Designing a minibinder against the toxin RelE

This site on RelE, an addiction module toxin from Candidatus Saccharibacteria, mixes aromatic and aliphatic side chains with histidines and charged groups. A binder must cover the greasy surface while leaving the polar groups either partnered or open to water.

Target sequence: MSTGGRYLVQFDPYTKNHFIKSITKRYSSRQWQATRKSLEFVLEHIDQHILTDKARTIHASDVGRIVKLYFKIAGTKDSARGSGNRAIVFLDDTLHIARVLLVYSKKEICQPNETVKWQKVINEQFPEIMKKFPGR

Starting binder, 93 residues: NDLLDRLGEPEGLAEIREFGAQAMAARRVLGEDPDAPLSEEERERRDAQNSFEARFLIRDKFGGDPSSPELRRKAKALLRKFQREYAAAQRAQ

Backbone model:
């Protein structure tokens, strides 16, 4: 169990190639870079945010957690939930690494099955991570 | 005692100001409005969040003991000061 340790943040190459490109077509590079720095700060201190409604633990085990973050792009007027932007993050609580697996928008994923779709992606693309959560 | 002095020196103040700006930017990306009125429950959560941020500041930026009450009180006060300055600067833009 993590008790407020600082996390090293890493963005998985998969999310860069499949989701961040979509975001950077809709927003300026400066907006995305400011947003990324802020997300890194959030994730470095993720245990501060787990106790709020800004982060939701989806899976937990003795070694880690899968967390969903709601966020907006820096400089926009949308609320975090209303923007539709989400990040799916694996927290390795043994090594204190926060690995961002997906960054996506609900508006780009066919509704109403957003949850089913991102869970399918992480099961297919990150099976070694998902093996750490056998009991769901 | 040495860390208490460092918090108030120019280099320490600069570190605290930068950390506070990062914390405020992160709150805005999570959708918080720094100008929105808060309920009493929201104020309590914000105070707890501010205390948590002070602990990270002490440990991560100054290498100090985050359980020290004196360090926490001074760091929290300075952090809150610079966070208010950041919010005021954002309103002026």
């Amino acid at each position: 169990m993590s008790t407020g340790g600082r996390y090293l943040v890493q963005f998985d190459p998969y999310t860069k190639n499949h989701f961040i490109k979509s975001i950077t077509k809709r927003y300026s590079s400066r907006q995305w870079q400011a947003t990324r720095k802020s997300l890194e700060f959030v994730l470095e201190h993720i245990d501060q945010h787990i106790l709020t409604d800004k982060a939701r633990t989806i899976h937990a085990s003795d070694v880690g957690r899968i967390v969903k973050l709601y966020f907006k792009i820096a400089g926009t007027k949308d609320s975090a939930r209303g923007s539709g932007n989400r990040a799916i993050v694996f927290l390795d609580d043994t090594l204190h690494i926060a690995r961002v697996l997906l960054v996506y928008s609900k508006k780009e994923i066919c509704q109403p099955n957003e949850t089913v779709k991102w869970q399918k992606v992480i099961n297919e693309q990150f099976p070694e991570i998902m093996k750490k959560f056998p009991g769901r | 005692n040495d860390l208490l002095d460092r918090l108030g020196e120019p280099e320490g103040l600069a570190e605290i100001r930068e950390f506070g700006a990062q914390a405020m930017a992160a709150r805005r990306v999570l959708g918080e409005d720094p100008d929105a009125p808060l309920s009493e429950e929201e104020r309590e959560r914000r105070d707890a969040q501010n205390s948590f941020e002070a602990r990270f500041l002490i440990r991560d930026k100054f290498g100090g003991d985050p359980s020290s009450p004196e360090l926490r009180r001074k760091a929290k006060a300075l952090l809150r000061k610079f966070q208010r300055e950041y919010a005021a600067a954002q309103r002026a833009q």

All structures and outcomes here come from computation, and none from experiment. Each variant is made from the template, the best design so far, and compared with it. Residues belong to the binder unless marked as the target's.

Variant 1. Problem: What follows from F to Y at position 19 and L to I at position 30, both in helix 2? Solution: The pair is predicted to improve binding and enters the template. Y19 still lies against target F41 and adds a hydrogen bond to target H45, while I30 keeps the leucine's contacts with target V42, H49 and K54. The new hydroxyl may help, but neither mutation is tested alone.

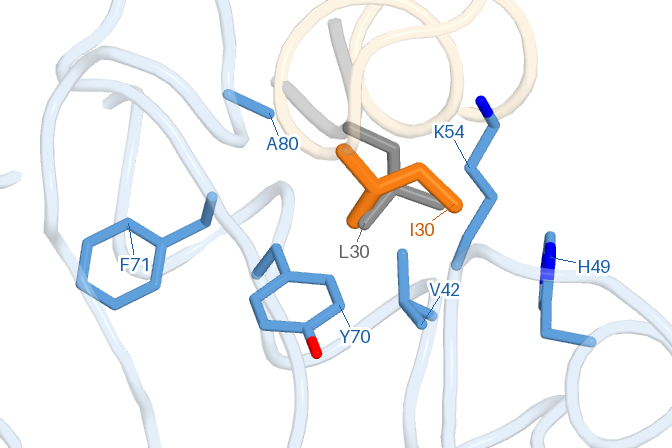
L to I at position 30 near target V42, H49 and K54, with the old side chain gray, the new one orange and target residues blue. Each close-up shows one of several predicted models, with close polar atoms joined by dashes; only those that persist from model to model count as bonds in the text.

Variant 2. Problem: How does E to Y at position 53, in helix 3, fare? Solution: It is predicted to be tolerated, with no real gain, so the template stands. The glutamate only grazes target F41 and H45, whereas tyrosine rests on both and hydrogen-bonds to target H49. Extra contacts need not make a better design.

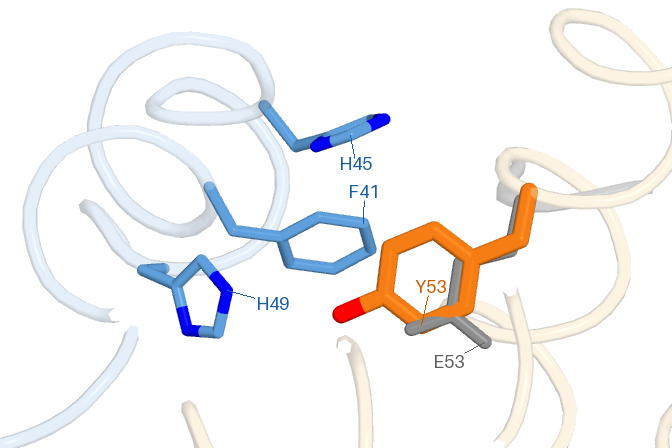
E to Y at position 53, with target F41, H45 and H49.

Variant 3. Problem: What about E to D at loop position 32 with Q to V at position 49, in helix 3? Solution: The predicted effect is positive, and both are kept. D32 settles against target K54, which the glutamate hardly reaches, and V49 retains contact with target Q48. Shorter side chains may fit more neatly, though their separate contributions are unknown.

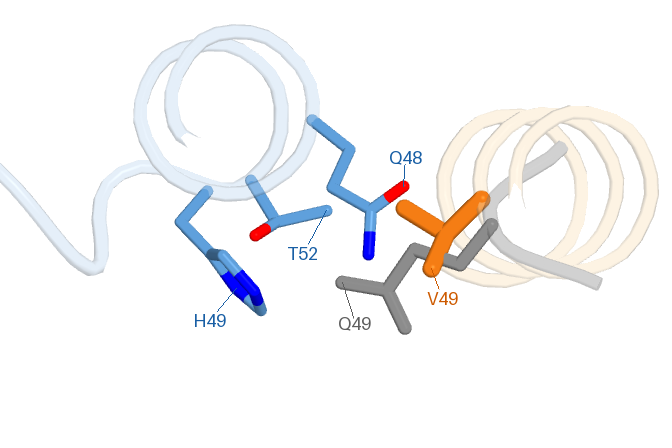
Q to V at position 49, with target Q48, H49 and T52.

Variant 4. Problem: What comes of Q to R at position 22, in helix 2, with D to E at position 60, in helix 3? Solution: Together they are predicted to impair binding greatly. R22 stays on target F41, but position 60 loses its salt bridge to target R6, which may explain part of the cost.

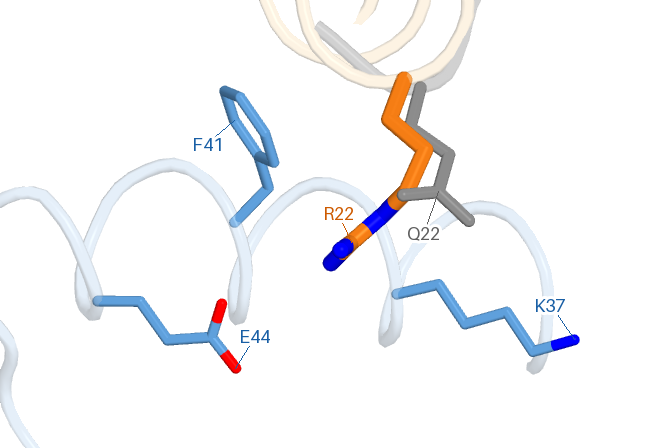
Q to R at position 22, with target K37, F41 and E44.

Variant 5. Problem: How do V to L at position 29, in helix 2, and N to L at position 50, in helix 3, fare? Solution: They are predicted to be very damaging, and the binder cannot be placed reliably. In the template, V29 touches target S38 and A74 and shares a backbone hydrogen bond with target K72, while N50 has no lasting contact. L29 might crowd that close approach.

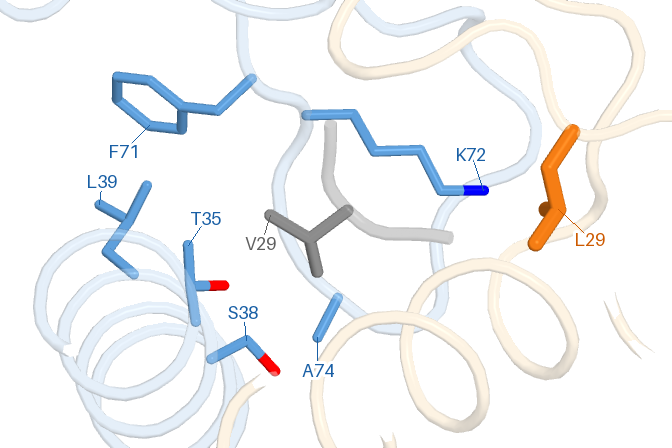
V to L at position 29, overlaid on the template's pose near target S38, K72 and A74.

Variant 6. Problem: What happens with D to S at position 32 and F to L at position 56, the latter in helix 3? Solution: The predicted effect is strongly negative, with no dependable model of the complex. The template's D32 meets target K54, and F56 covers target G4, G5, R6 and H45. Either mutation could be responsible.

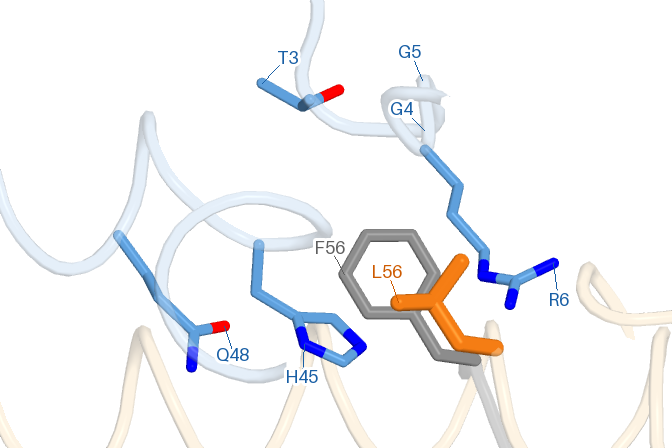
F to L at position 56, overlaid on the template's pose near target G4, G5, R6 and H45.

Variant 7. Problem: What does Q to R at position 22 do alone? Solution: It is predicted to impair binding. Both side chains lie against target F41, so the contacts do not explain the loss.

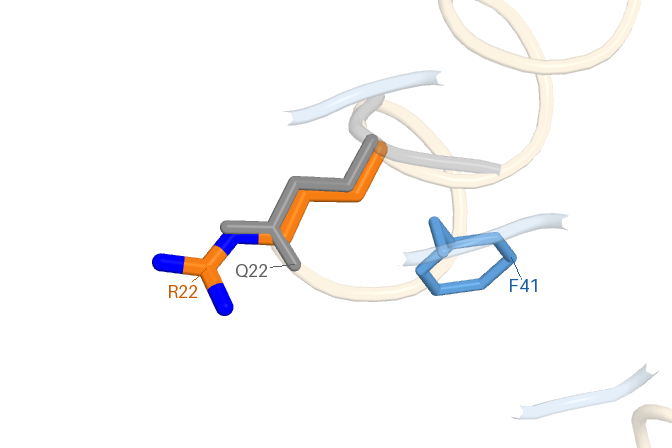
Q to R at position 22, beside target F41.

Variant 8. Problem: How does F to L at position 52, in helix 3, compare? Solution: Leucine is predicted to be advantageous and joins the template. It keeps contact with target Q48 and lets go of target T3, while V49 now reaches target L51. The smaller side chain may let the helix sit closer.

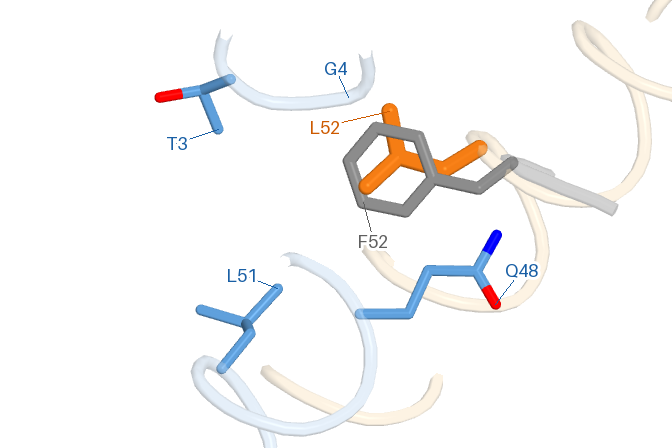
F to L at position 52, with target T3, Q48 and L51.

Variant 9. Problem: What does D to E at position 60 do alone? Solution: The predicted effect is negative. This time the salt bridge to target R6 survives, but V49 loses target L51. The extra methylene perhaps makes the charge pair harder to accommodate.

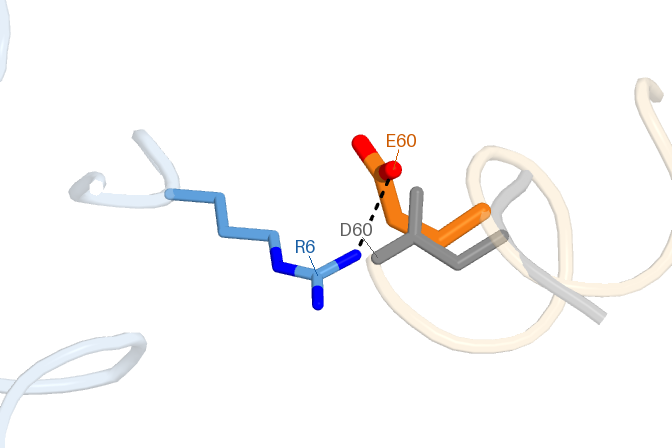
D to E at position 60, beside target R6.

Variant 10. Problem: What results from I to R at position 30 with R to S at position 45, the latter in helix 3? Solution: The pair is predicted to impair binding severely, leaving the binder's placement uncertain. I30 contacts target V42 and H49 in the template, and R45 touches target L51 and forms a salt bridge with target D53. Burying a charge and removing a charge pair are both plausible costs.

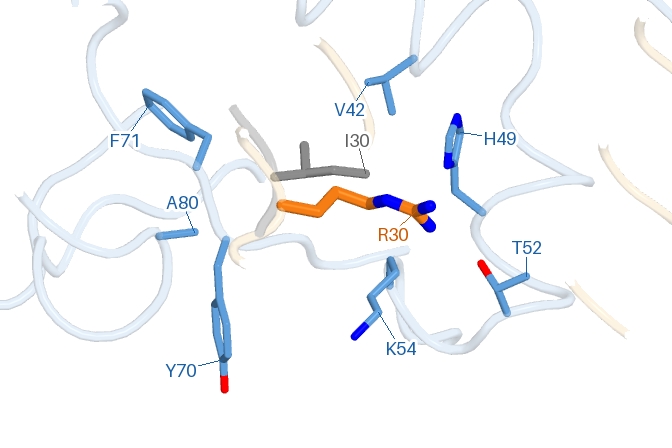
I to R at position 30, overlaid on the template's pose near target V42, H49 and K54.

Variant 11. Problem: How does Q to R at position 22 fare now that the template carries L52? Solution: Again it is predicted to be damaging. Arginine keeps the contact with target F41 and even adds a salt bridge to target E44, so the contacts leave the penalty unexplained.

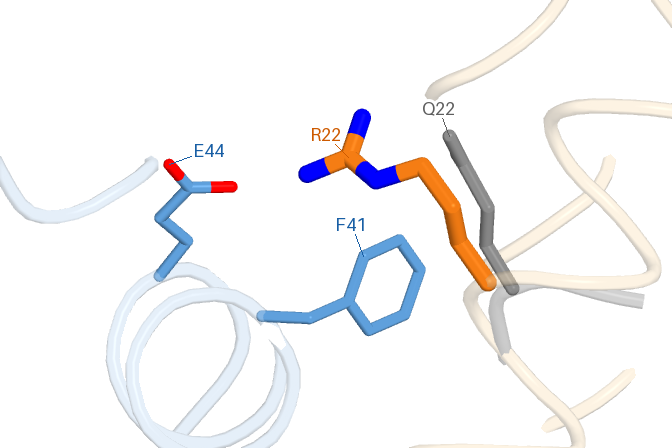
Q to R at position 22, with target F41 and E44.

Variant 12. Problem: What about Y to F at position 19 with R to Q at position 45? Solution: The predicted effect is sharply negative. F19 touches target F41 and H45 but loses the hydrogen bond to the histidine. Q45 trades the salt bridge with target D53 for a hydrogen bond to the backbone of target L51, and D60 loses its salt bridge to target R6. These polar losses may add up.

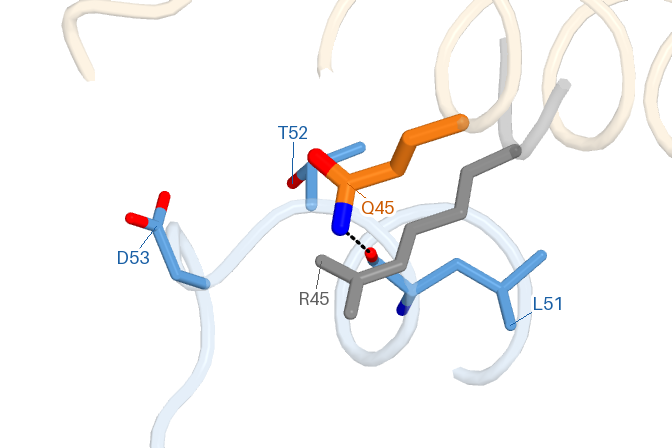
R to Q at position 45, with target L51, T52 and D53.

Variant 13. Problem: What follows from D to Y at position 32 with F to A at position 56? Solution: The combination is predicted to be highly damaging. Y32 still meets target K54 and gains a hydrogen bond to target T52, while A56 leaves target G4 and G5 and only brushes target H45. R45 also loses its salt bridge, and V49 its contact with target L51. This variant alone cannot apportion the cost.

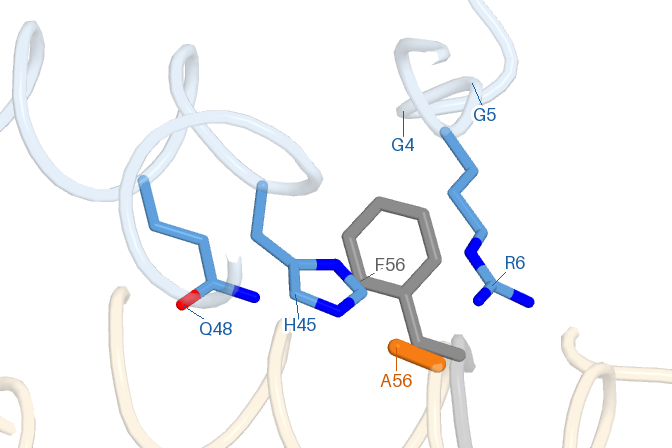
F to A at position 56, with target G4, G5 and H45.

Variant 14. Problem: How do I to F at position 30 and D to N at position 32 fare? Solution: They are predicted to impair binding heavily, and no trustworthy complex emerges. A ring may be too bulky where I30 meets target V42 and H49, and asparagine removes a negative charge beside target K54.

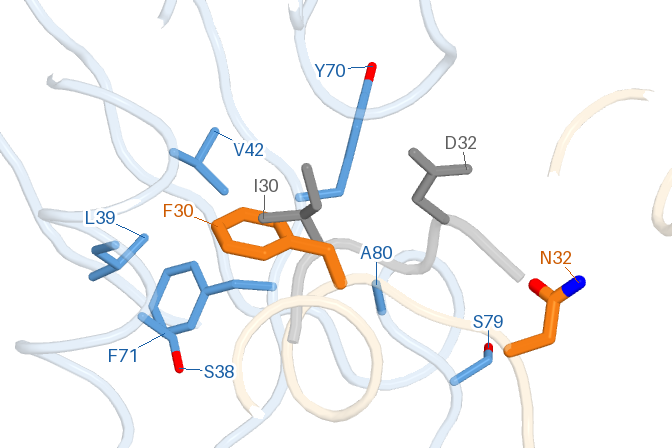
I to F at position 30 and D to N at position 32, with target V42, Y70 and F71.

Variant 15. Problem: What does A to P at position 23, in helix 2, do? Solution: Proline is predicted to be very damaging, and the binding mode becomes uncertain. A23 sits against target F41. Proline lacks the backbone hydrogen that a helix relies on, so it probably distorts this stretch.

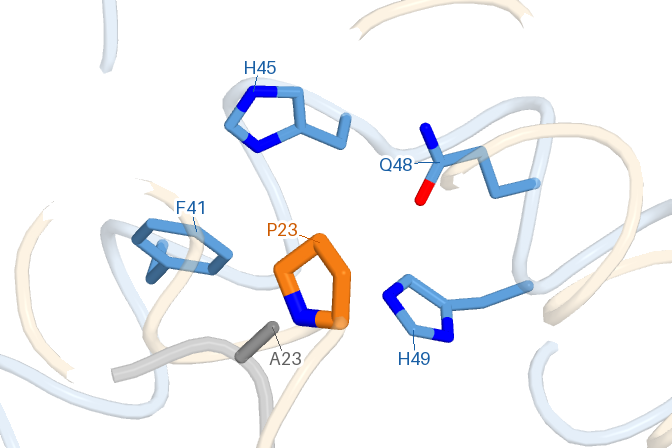
A to P at position 23, overlaid on the template's pose near target F41 and H45.

Variant 16. Problem: What does F to A at position 56 do alone? Solution: It is predicted to improve binding and is kept. The ring's contacts with target G4, G5 and H45 shrink to a light touch on the histidine, and Y19 loses its hydrogen bond there, so the contacts do not explain the gain. The result suggests that Y32, alone or combined with A56, causes the loss in variant 13.

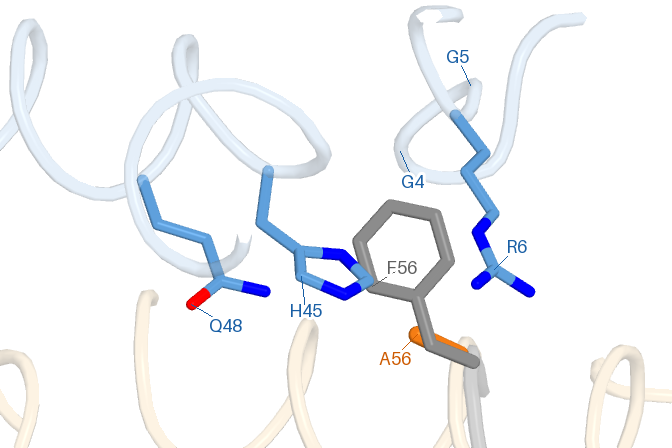
F to A at position 56, with target G4, G5 and H45.

Variant 17. Problem: What comes of R to Q at position 46 and V to A at position 49, both in helix 3? Solution: The predicted effect is strongly negative. Position 46 gives up a faint contact with target T52, and A49 keeps target Q48 but loses target L51 and T52. The binder shifts, parting I30 from target H49 and D32 from target K54. Valine's branches may help hold it in place, though neither mutation is isolated.

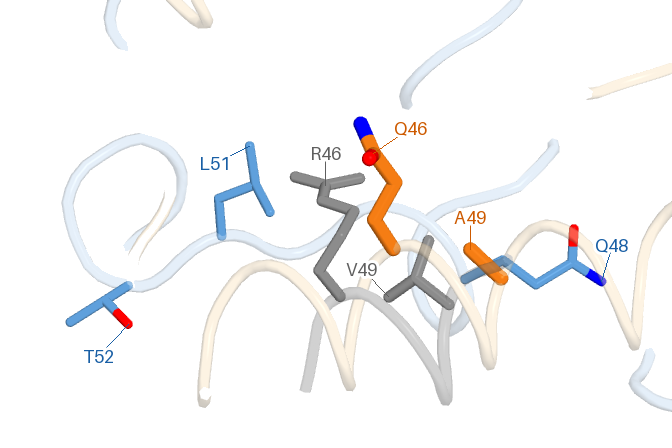
V to A at position 49 and R to Q at position 46, with target Q48, L51 and T52.

The best design is variant 16, which carries Y19, I30, D32, V49, L52 and A56 and is predicted to bind far better than the starting binder.

Final sequence: NDLLDRLGEPEGLAEIREYGAQAMAARRVIGDDPDAPLSEEERERRDAVNSLEARALIRDKFGGDPSSPELRRKAKALLRKFQREYAAAQRAQ

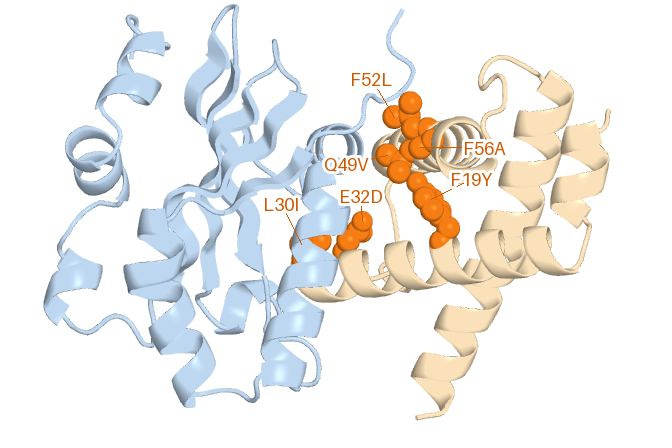
The final complex, with the target pale blue, the binder pale orange and side chains that differ from the start as orange spheres.

The predictions favor a binder whose helix 2 surrounds target F41 with Y19, Q22, A23 and A26. Compact branched residues follow: V29 lies on target S38 with a backbone hydrogen bond to target K72, and I30 meets target V42 and H49. In helix 3, modest hydrophobic side chains are favored, with V49 and L52 around target Q48, and alanine is preferred to phenylalanine at position 56. Complementary charges complete the interface, with D32 by target K54 and R45 paired with target D53.

The predictions disfavor arginine at position 22, proline at 23 and glutamate in place of aspartate at 60. On evidence from paired mutations only, they also argue against enlarging position 29 or 30, shrinking 49, or removing the charge at 32 or 45.